# Side-chain replacements in a minibinder against a bacterial cytochrome c domain-containing protein

Target protein: MLLRSLHFGAMSVLIAGLGGLATGLSAQEDDNPYTTALDAQTGQRMFARQCSVCHGVRATGGEIGPDLTTGEFQHASTDAGLFNVISEGIPNTPMAGINRNRTDQSVWQIVTYLRSLSGGGERVAVSGDASSGERLYLGAANCSSCHRLDGEGGRQGPDLTTIGDRRSPEQLLSDLVDPDERVQPNWWTMRVTHLDGTRVEGLRMNEGTYSVRILDADDNLWSFLKRDLRLSERIETSSMPAYGSTLSDGELEDLVAYLYALSRRDR

Starting binder: MKKISKEEQDALDELYLQYASGNTSEEEGFEKFIEIYKKFNPEEGFEKFSKEQLKQMFLDTLKVYARLHDNLF

In silico complex, binder last:
């Protein structure tokens, strides 16, 4: 149990050449040393004080901050990345850092809490039939044309391989029937016209200060300098069909059951 | 700018993998990015960009290839 804190203790002792500042508070620590249930409880209390005004008391999102229970974070893919986002914030957004009078321990404990939300919740029973849902996925819903599952499928939407670890049945149903309600910026499409007349539309892979990268429907990657574009437009509505009018309630339940079963724990 | 050729995509993908694995420093990666950019974009006015602009283009390129790898095992 204290073997993880051995990294701080032992490393702090072993790096005595750092002038005895056994702070061991490298912002670049790759592993979270605070992984116990008590650490998660402490992280939850810190979250309630520092984060819940924007992200909601249950971390399920609010008017300002996104749902943090999905296990997938737009600006961080690793625990160290999540630590840095929480500490320093995200430039040009309402997500301010919390590193003022806070220790690295406090920030890591928030990370531990957030990670517990995606895999620590109780699985809910679903009423649909997952086998029927799989047939819909491959057939009438044709989800693989835009979504990857176990390395197969299109790249126009999120990878679904572990979507059941990130979305509740209610969230999955909402995504299927109202895909436009909340489209994350990573999944916006973009339409551009180059000064030479070339027109491209596709997934906005990246938009920096000086350039944009677009993945078109044929999976060709395009790179444009913004100064060379006559027109550029972000399309903030989803390219995913709304299935509420094309699938019955039973078929929607079946598809939800299949998607919810797509879980790292069951694979 | 243009559709990215297979050869350019492979070169940038290798650069990303070397950078992500820690085998290339940010400065070394940036120098390699510049070499790739010059090789595949000779008609671009490379000298018209500041070092800061080129550095941002490099970092943005790394983000694109990181995203492309998120859908692979």
């Amino acid at each position: 149990m204290l073997l993880r804190s051995l990294h701080f203790g032992a490393m702090s002792v072993l790096i005595a050449g750092l002038g005895g500042l056994a702070t061991g508070l490298s912002a670049q620590e790759d592993d979270n040393p605070y992984t116990t249930a008590l650490d998660a409880q402490t992280g939850q209390r810190m979250f309630a004080r520092q984060c819940s005004v924007c992200h909601g008391v249950r971390a399920t999102g609010g008017e300002i901050g996104p749902d943090l229970t999905t296990g997938e974070f737009q600006h961080a893919s690793t625990d160290a990345g999540l630590f840095n986002v929480i500490s320093e914030g995200i430039p040009n957004t309402p997500m301010a850092g919390i590193n003022r009078n806070r220790t690295d321990q406090s920030v890591w404990q928030i990370v531990t809490y957030l990670r517990s939300l995606s895999g620590g919740g109780e699985r809910v029973a679903v009423s649909g039939d997952a086998s029927s849902g799989e047939r819909l996925y491959l057939g009438a819903a044709n989800c693989s044309s835009c979504h990857r599952l176990d390395g197969e499928g299109g790249r126009q939407g999120p990878d679904l391989t572990t979507i059941g670890d990130r979305r509740s049945p209610e969230q999955l149903l909402s995504d299927l029937v109202d895909p436009d309600e909340r489209v994350q910026p990573n999944w916006w499409t973009m339409r551009v016209t180059h000064l030479d007349g070339t027109r491209v539309e596709g997934l906005r892979m990246n938009e920096g200060t000086y350039s944009v990268r677009i993945l078109d429907a044929d999976d060709n990657l395009w790179s444009f300098l913004k100064r060379d574009l006559r027109l550029s437009e972000r399309i903030e509505t989803s390219s995913m069909p709304a299935y509420g009018s094309t699938l019955s309630d039973g078929e929607l339940e079946d598809l939800v059951a299949y998607l919810y079963a797509l879980s790292r724990r069951d694979r | 700018m243009k559709k990215i050729s297979k050869e350019e995509q492979d070169a940038l993908d290798e650069l990303y993998l070397q950078y992500a694995s820690g085998n290339t420093s940010e400065e070394e990666g940036f120098e390699k990015f510049i070499e790739i950019y010059k090789k595949f974009n000779p008609e671009e006015g490379f000298e018209k960009f500041s070092k800061e602009q080129l550095k941002q283009m490099f970092l943005d390129t790394l983000k694109v290839y990181a995203r492309l790898h998120d859908n692979l095992f």

All structures and binding effects here were predicted by computation, and none was measured.

## Lys3→Ile, Gln56→Phe and Asp60→Glu

Combining Lys3→Ile, Gln56→Phe and Asp60→Glu made predicted binding much weaker. In the binder's N-terminal loop, Ile3 kept lysine's contact with target Trp222 but lost Asn220. On its third helix, Phe56 added target Gly208 to an existing Tyr210 contact, and Glu60 hydrogen-bonded to target Asn206. The binder shifted, and these gains left the decline unexplained. The starting design remained the parent sequence.

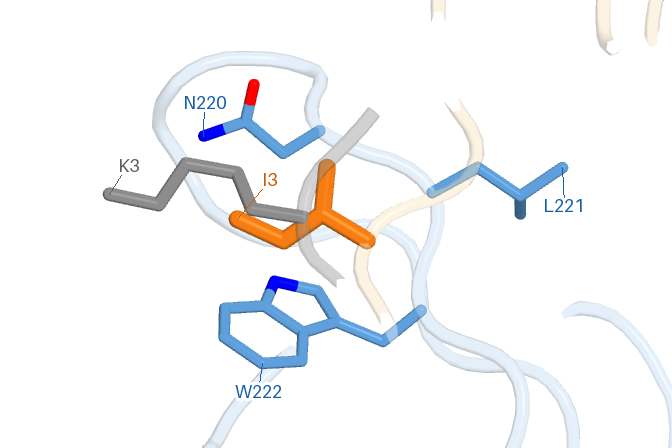
Lys3→Ile beside target Asn220, Leu221 and Trp222, with the old side chain gray, the new one orange and target residues blue. Each close-up shows one of several predicted models, with close polar atoms joined by dashes; the discussion ignores those that don't recur across predictions.

## Met1→Val, Lys48→Trp and Asn71→Thr

Predicted affinity fell with Met1→Val, Lys48→Trp and Asn71→Thr. As the binder moved, residue 1 left target Ser223 and Leu225 for His194, Asp196, Thr198 and Phe224. The other two loop positions only grazed the target, before and after.

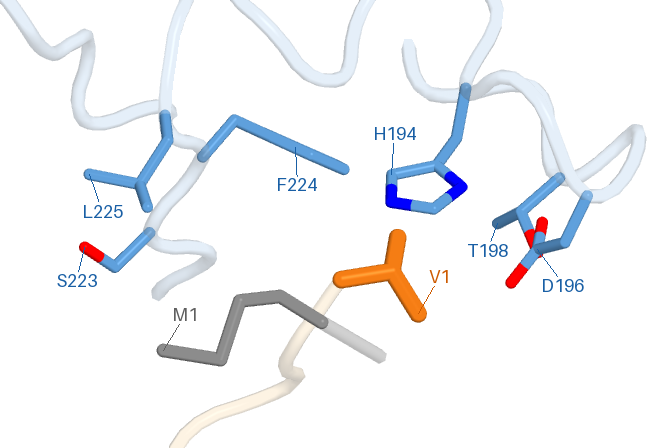
Met1→Val with target His194, Asp196, Thr198 and Ser223 to Leu225.

## Glu44→Arg, Lys48→Asp and Arg67→Gln

The predicted effect of Glu44→Arg, Lys48→Asp and Arg67→Gln was strongly negative, and no reliable binding arrangement emerged. Removing Glu44 from near target Asp228 should have eased repulsion. However, the binder's Arg67 had hydrogen-bonded to the backbone of target Asn186, Arg204 and Met205, a network that the shorter glutamine probably could not span.

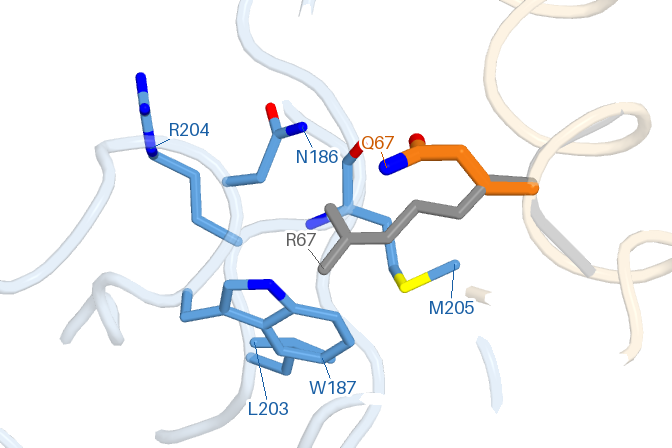
Arg67→Gln overlaid on the earlier pose, near target Asn186, Arg204 and Met205.

## Val64→Thr and Asp70→Asn

Val64→Thr with Asp70→Asn left predicted binding essentially unchanged. Threonine, similar in shape to valine, stayed against target Arg213 and Leu221 but lost Met205 and Asn206. Asn70 merely brushed target Asp159, where Asp70 had made no steady contact. Neither replacement was retained.

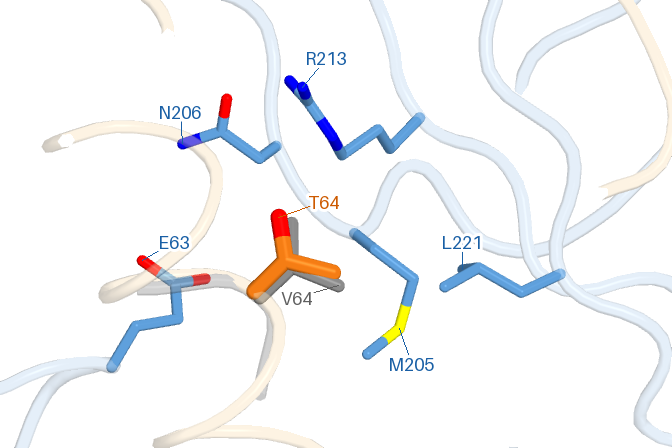
Val64→Thr near target Met205, Asn206, Arg213 and Leu221, with the old binder overlaid on the new pose.

## Met1→Tyr and Lys3→Tyr

The mutant carrying Met1→Tyr and Lys3→Tyr had weaker predicted binding. Tyr3 preserved lysine's contacts and added a hydrogen bond to target Asn220. In the shifted complex, though, Tyr1 only skimmed the target strand where methionine had rested, which may have outweighed that gain.

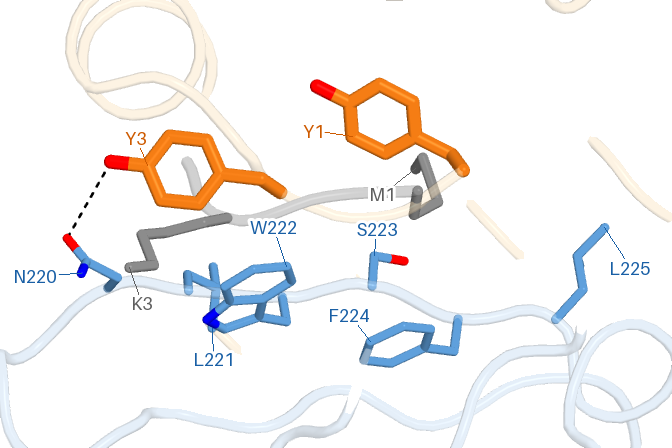
Met1→Tyr and Lys3→Tyr along target Asn220 to Leu225.

## Lys2→Glu, Ile4→Ala and Gln56→Leu

With Lys2→Glu, Ile4→Ala and Gln56→Leu, predicted affinity fell. The binder moved, although residues 2 and 4 kept their backbone hydrogen bonds to target Ser223 and Leu221. Alanine lost isoleucine's side-chain packing there, and Leu56 scarcely reached target Tyr210. Glu2 hydrogen-bonded to target His194 but approached the like-charged Asp196. Backbone pairing alone was apparently insufficient.

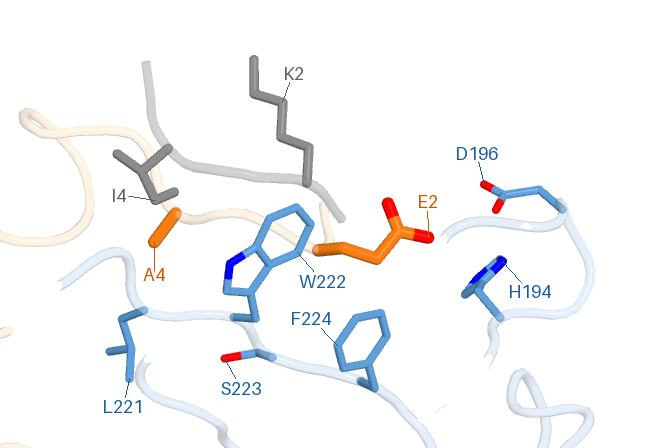
Lys2→Glu and Ile4→Ala near target His194, Asp196, Leu221 and Ser223.

## Asp60→Asn and Leu68→Ala

Asp60→Asn and Leu68→Ala sharply lowered predicted affinity, leaving no dependable model of the complex. In the parent sequence, Asp60 lay against target Asn206, while Leu68 covered target Met205 and bonded through its backbone to Arg155. Losing either the charge or the hydrophobic cover could have been responsible.

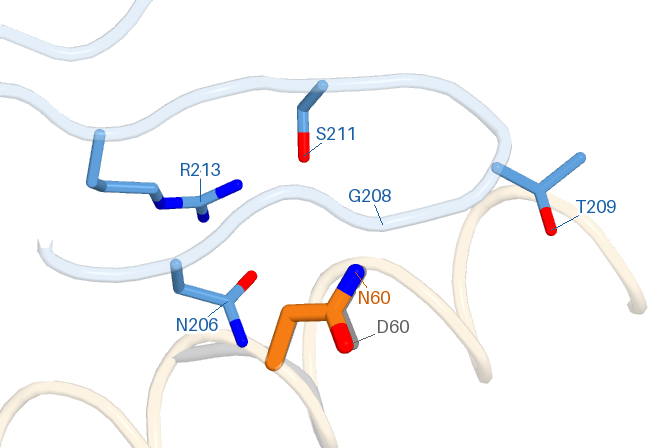
Asp60→Asn overlaid on the earlier pose, near target Asn206, Ser211 and Arg213.

## Asp60→Thr and Leu68→Glu

Predicted binding was also much weaker with Asp60→Thr and Leu68→Glu, and the binder's placement was uncertain. Glutamate would have brought a charge to the nonpolar side chain of target Met205, though the simultaneous loss of Asp60 obscured the cause.

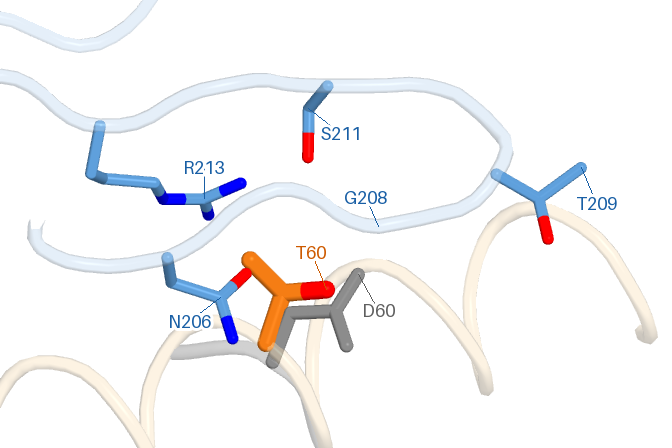
Asp60→Thr overlaid on the earlier pose, near target Asn206, Ser211 and Arg213.

## Lys3→Ile, Gln53→Leu and Arg67→Trp

Together, Lys3→Ile, Gln53→Leu and Arg67→Trp had a large negative predicted effect, with no trustworthy pose. Lys3 had contacted target Asn220 and Trp222, and Gln53 target Tyr210. Tryptophan, with a single hydrogen-bond donor on its rigid ring, was unlikely to reproduce Arg67's bonds to the target backbone.

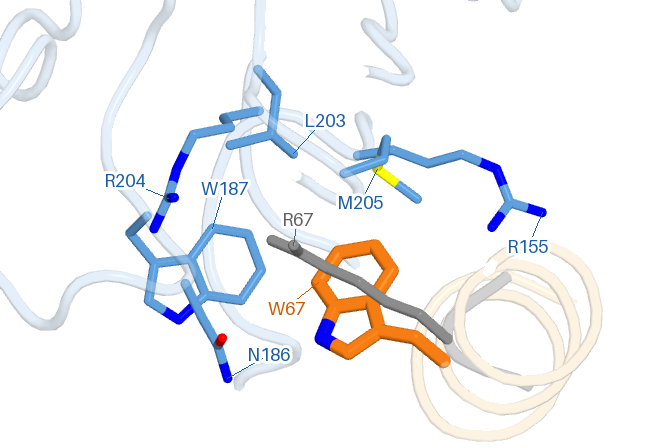
Arg67→Trp overlaid on the earlier pose, near target Asn186, Arg204 and Met205.

## Lys3→Glu and Val64→Glu

Predicted affinity fell steeply for Lys3→Glu with Val64→Glu, and the binder could not be placed reliably. Val64 had nestled among target Met205, Asn206, Arg213 and Leu221. A longer, charged side chain plausibly fitted this partly nonpolar site poorly, although the charge reversal at binder position 3 may have contributed.

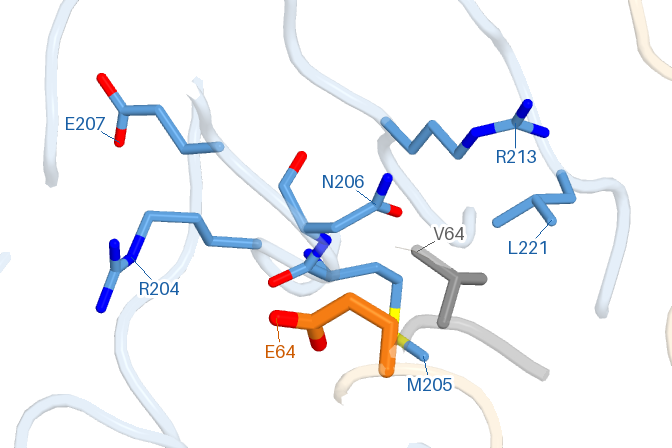
Val64→Glu among target Met205, Asn206, Arg213 and Leu221.

## Arg67→Met and Leu68→Val

Arg67→Met and Leu68→Val produced far weaker predicted binding and no convincing complex. Methionine offered a flexible chain without arginine's hydrogen-bond donors, and valine had less reach than leucine toward target Met205. Hydrophobicity alone seemed inadequate at this end of the third helix.

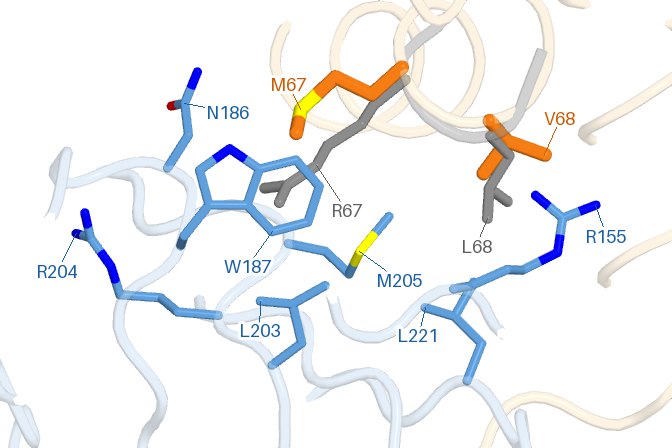
Arg67→Met and Leu68→Val overlaid on the earlier pose, near target Arg155, Asn186, Arg204 and Met205.

## Met1→Ser and Val64→Asp

The predicted effect of Met1→Ser and Val64→Asp was negative. Asp64 formed a salt bridge with target Arg213 and a hydrogen bond to the Asn206 backbone, but gave up Met205 and Leu221. Ser1 lost methionine's packing against target Ser223 and Leu225. The polar gains apparently did not repay the lost nonpolar contact.

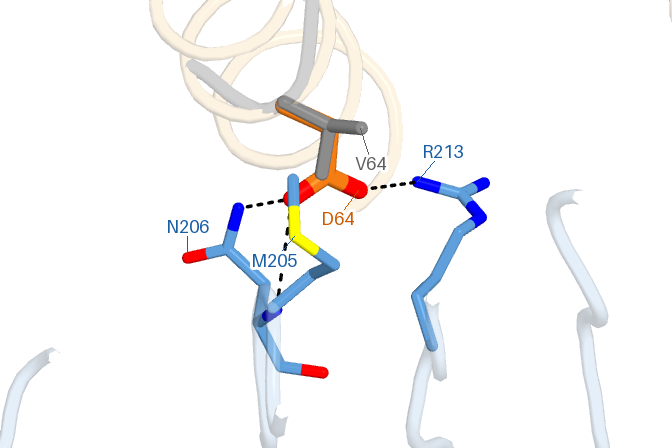
Val64→Asp near target Met205, Asn206 and Arg213, with the old binder overlaid on the new pose.

## Met1→Tyr, Asp60→Glu and Asn71→Asp

Met1→Tyr, Asp60→Glu and Asn71→Asp lowered predicted affinity. Tyr1 hydrogen-bonded to target Asp196 and Thr198, while Glu60 bonded to target Thr209 and Ser211 and formed a salt bridge with Arg213. Both had left their original partners, and Asp71 lost asparagine's faint contacts. The many new bonds gave no clear explanation for the decline.

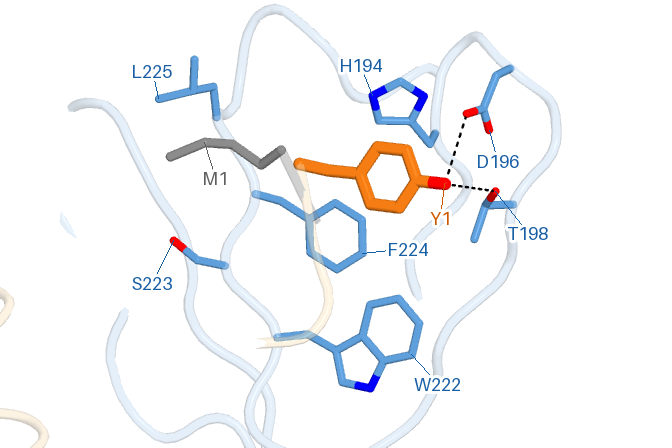
Met1→Tyr near target His194, Asp196, Thr198, Trp222 and Phe224.

## Phe49→Tyr, Val64→Met and Tyr65→Arg

Predicted binding weakened with Phe49→Tyr, Val64→Met and Tyr65→Arg. In a shifted pose, Tyr49 lost target Arg227 and hardly met Leu225, Met64 lost target Met205 and Asn206, and Arg65 only grazed target Leu221. Packing thus thinned at each replaced position, a likely cause despite a new contact between the binder's Gln9 and Leu221.

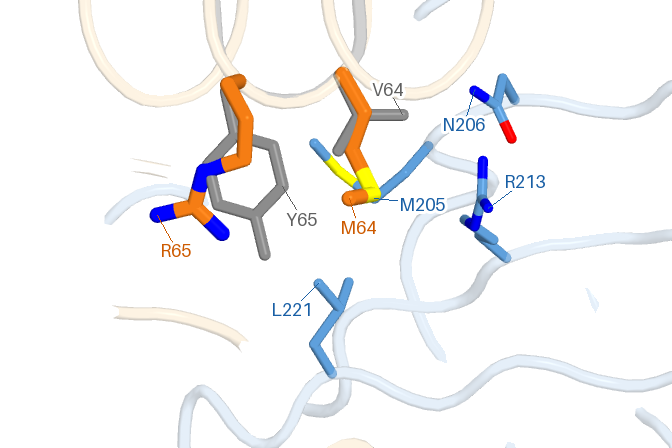
Val64→Met and Tyr65→Arg near target Met205, Asn206, Arg213 and Leu221, with the old binder overlaid on the new pose.

## Lys2→Gly and Met57→Ile

Predicted affinity rose with Lys2→Gly and Met57→Ile. Gly2 kept the backbone hydrogen bond to target Ser223, which required no side chain. As the binder shifted, residue 57 on the third helix exchanged target Leu225 for Tyr210 and gained a bond from its backbone to Arg213. The branched isoleucine may have seated the helix better, but neither replacement was tested alone. This mutant became the parent sequence.

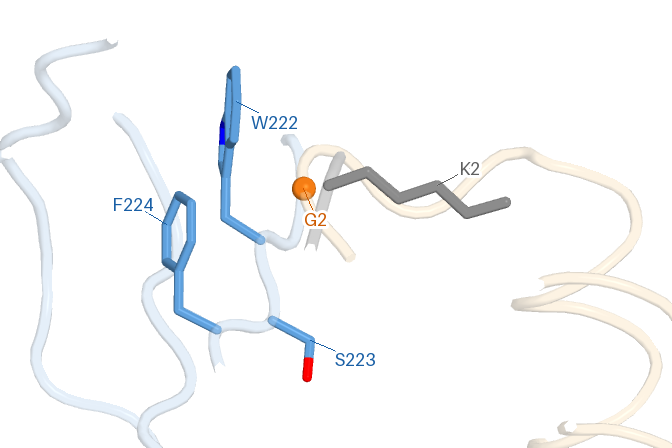
Lys2→Gly beside target Trp222, Ser223 and Phe224, with the old binder overlaid on the new pose.

## Ala20→Ser, Val64→Thr and Tyr65→Phe

Adding Ala20→Ser, Val64→Thr and Tyr65→Phe made predicted binding stronger. Thr64 retained target Met205, Arg213 and Leu221 and hydrogen-bonded to Arg213, while the binder's Ile57 and Thr61 lost their bonds to that arginine as the pose moved. Phe65 kept target Leu221 without tyrosine's hydroxyl, and Ser20, on the first helix, made no steady contact. Because Val64→Thr had appeared in a neutral mutant earlier, any benefit from it probably depended on context. All three replacements were carried forward.

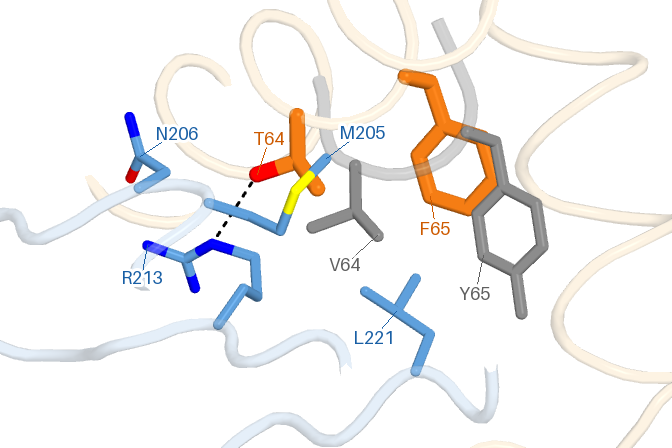
Val64→Thr and Tyr65→Phe near target Met205, Asn206, Arg213 and Leu221.

## Tyr16→Gln, Asp60→Ser and Asp70→Asn

The predicted effect of Tyr16→Gln, Asp60→Ser and Asp70→Asn was strongly negative. Asp70 had by now acquired a salt bridge with target Arg155, which asparagine lost; its absence from the starting design might explain why the same replacement was tolerated earlier. Ser60 scarcely reached target Asn206, and the binder shifted, separating Thr64 from target Met205 and breaking its bond to Arg213. Residue 16 had no steady target contact in either form.

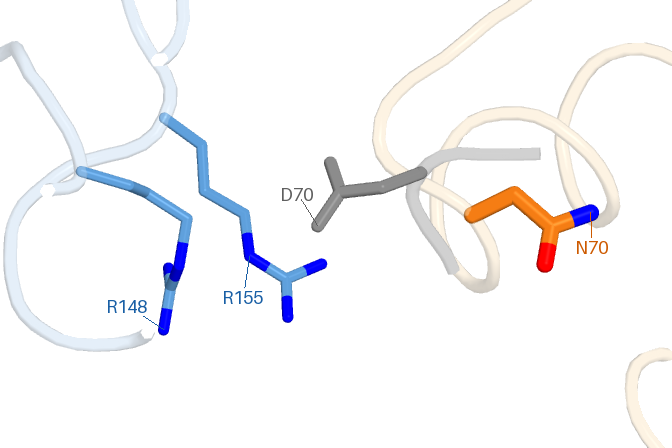
Asp70→Asn near target Arg148 and Arg155.

## The final design and the target's preferences

The best design carried Lys2→Gly, Ala20→Ser, Met57→Ile, Val64→Thr and Tyr65→Phe. Its interface was modelled with confidence, and its predicted binding was much stronger than at the start.

Final binder: MGKISKEEQDALDELYLQYSSGNTSEEEGFEKFIEIYKKFNPEEGFEKFSKEQLKQIFLDTLKTFARLHDNLF

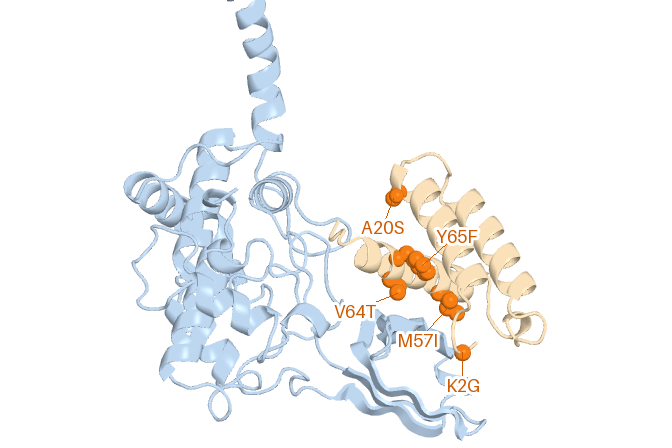
The final complex, with the target pale blue, the binder pale orange and side chains differing from the start as orange spheres.

Since every mutant combined replacements, preferences at single positions remained inferences. Along the target's Leu221 to Leu225 strand, the predictions favored backbone pairing through binder residues 2 and 4, supported by the side chains of Met1, Lys3 and Ile4. Glycine sufficed at position 2, and Phe49 covered target Leu225 and Arg227.

On the binder's third helix, they favored Gln53, Gln56 and Ile57 against target Tyr210, aspartate at 60, a small branched residue at 64 and an aromatic ring at 65. Arg67 supplied hydrogen bonds to the target backbone, Leu68 covered target Met205, and Asp70, just beyond the helix, paired with target Arg155.

The predictions argued most strongly against replacing Arg67 or Leu68, as every such mutant lost a reliable pose. They also disfavored replacing Met1 or Asp60, placing an acidic or long side chain at 64, and trading close packing for extra polar bonds.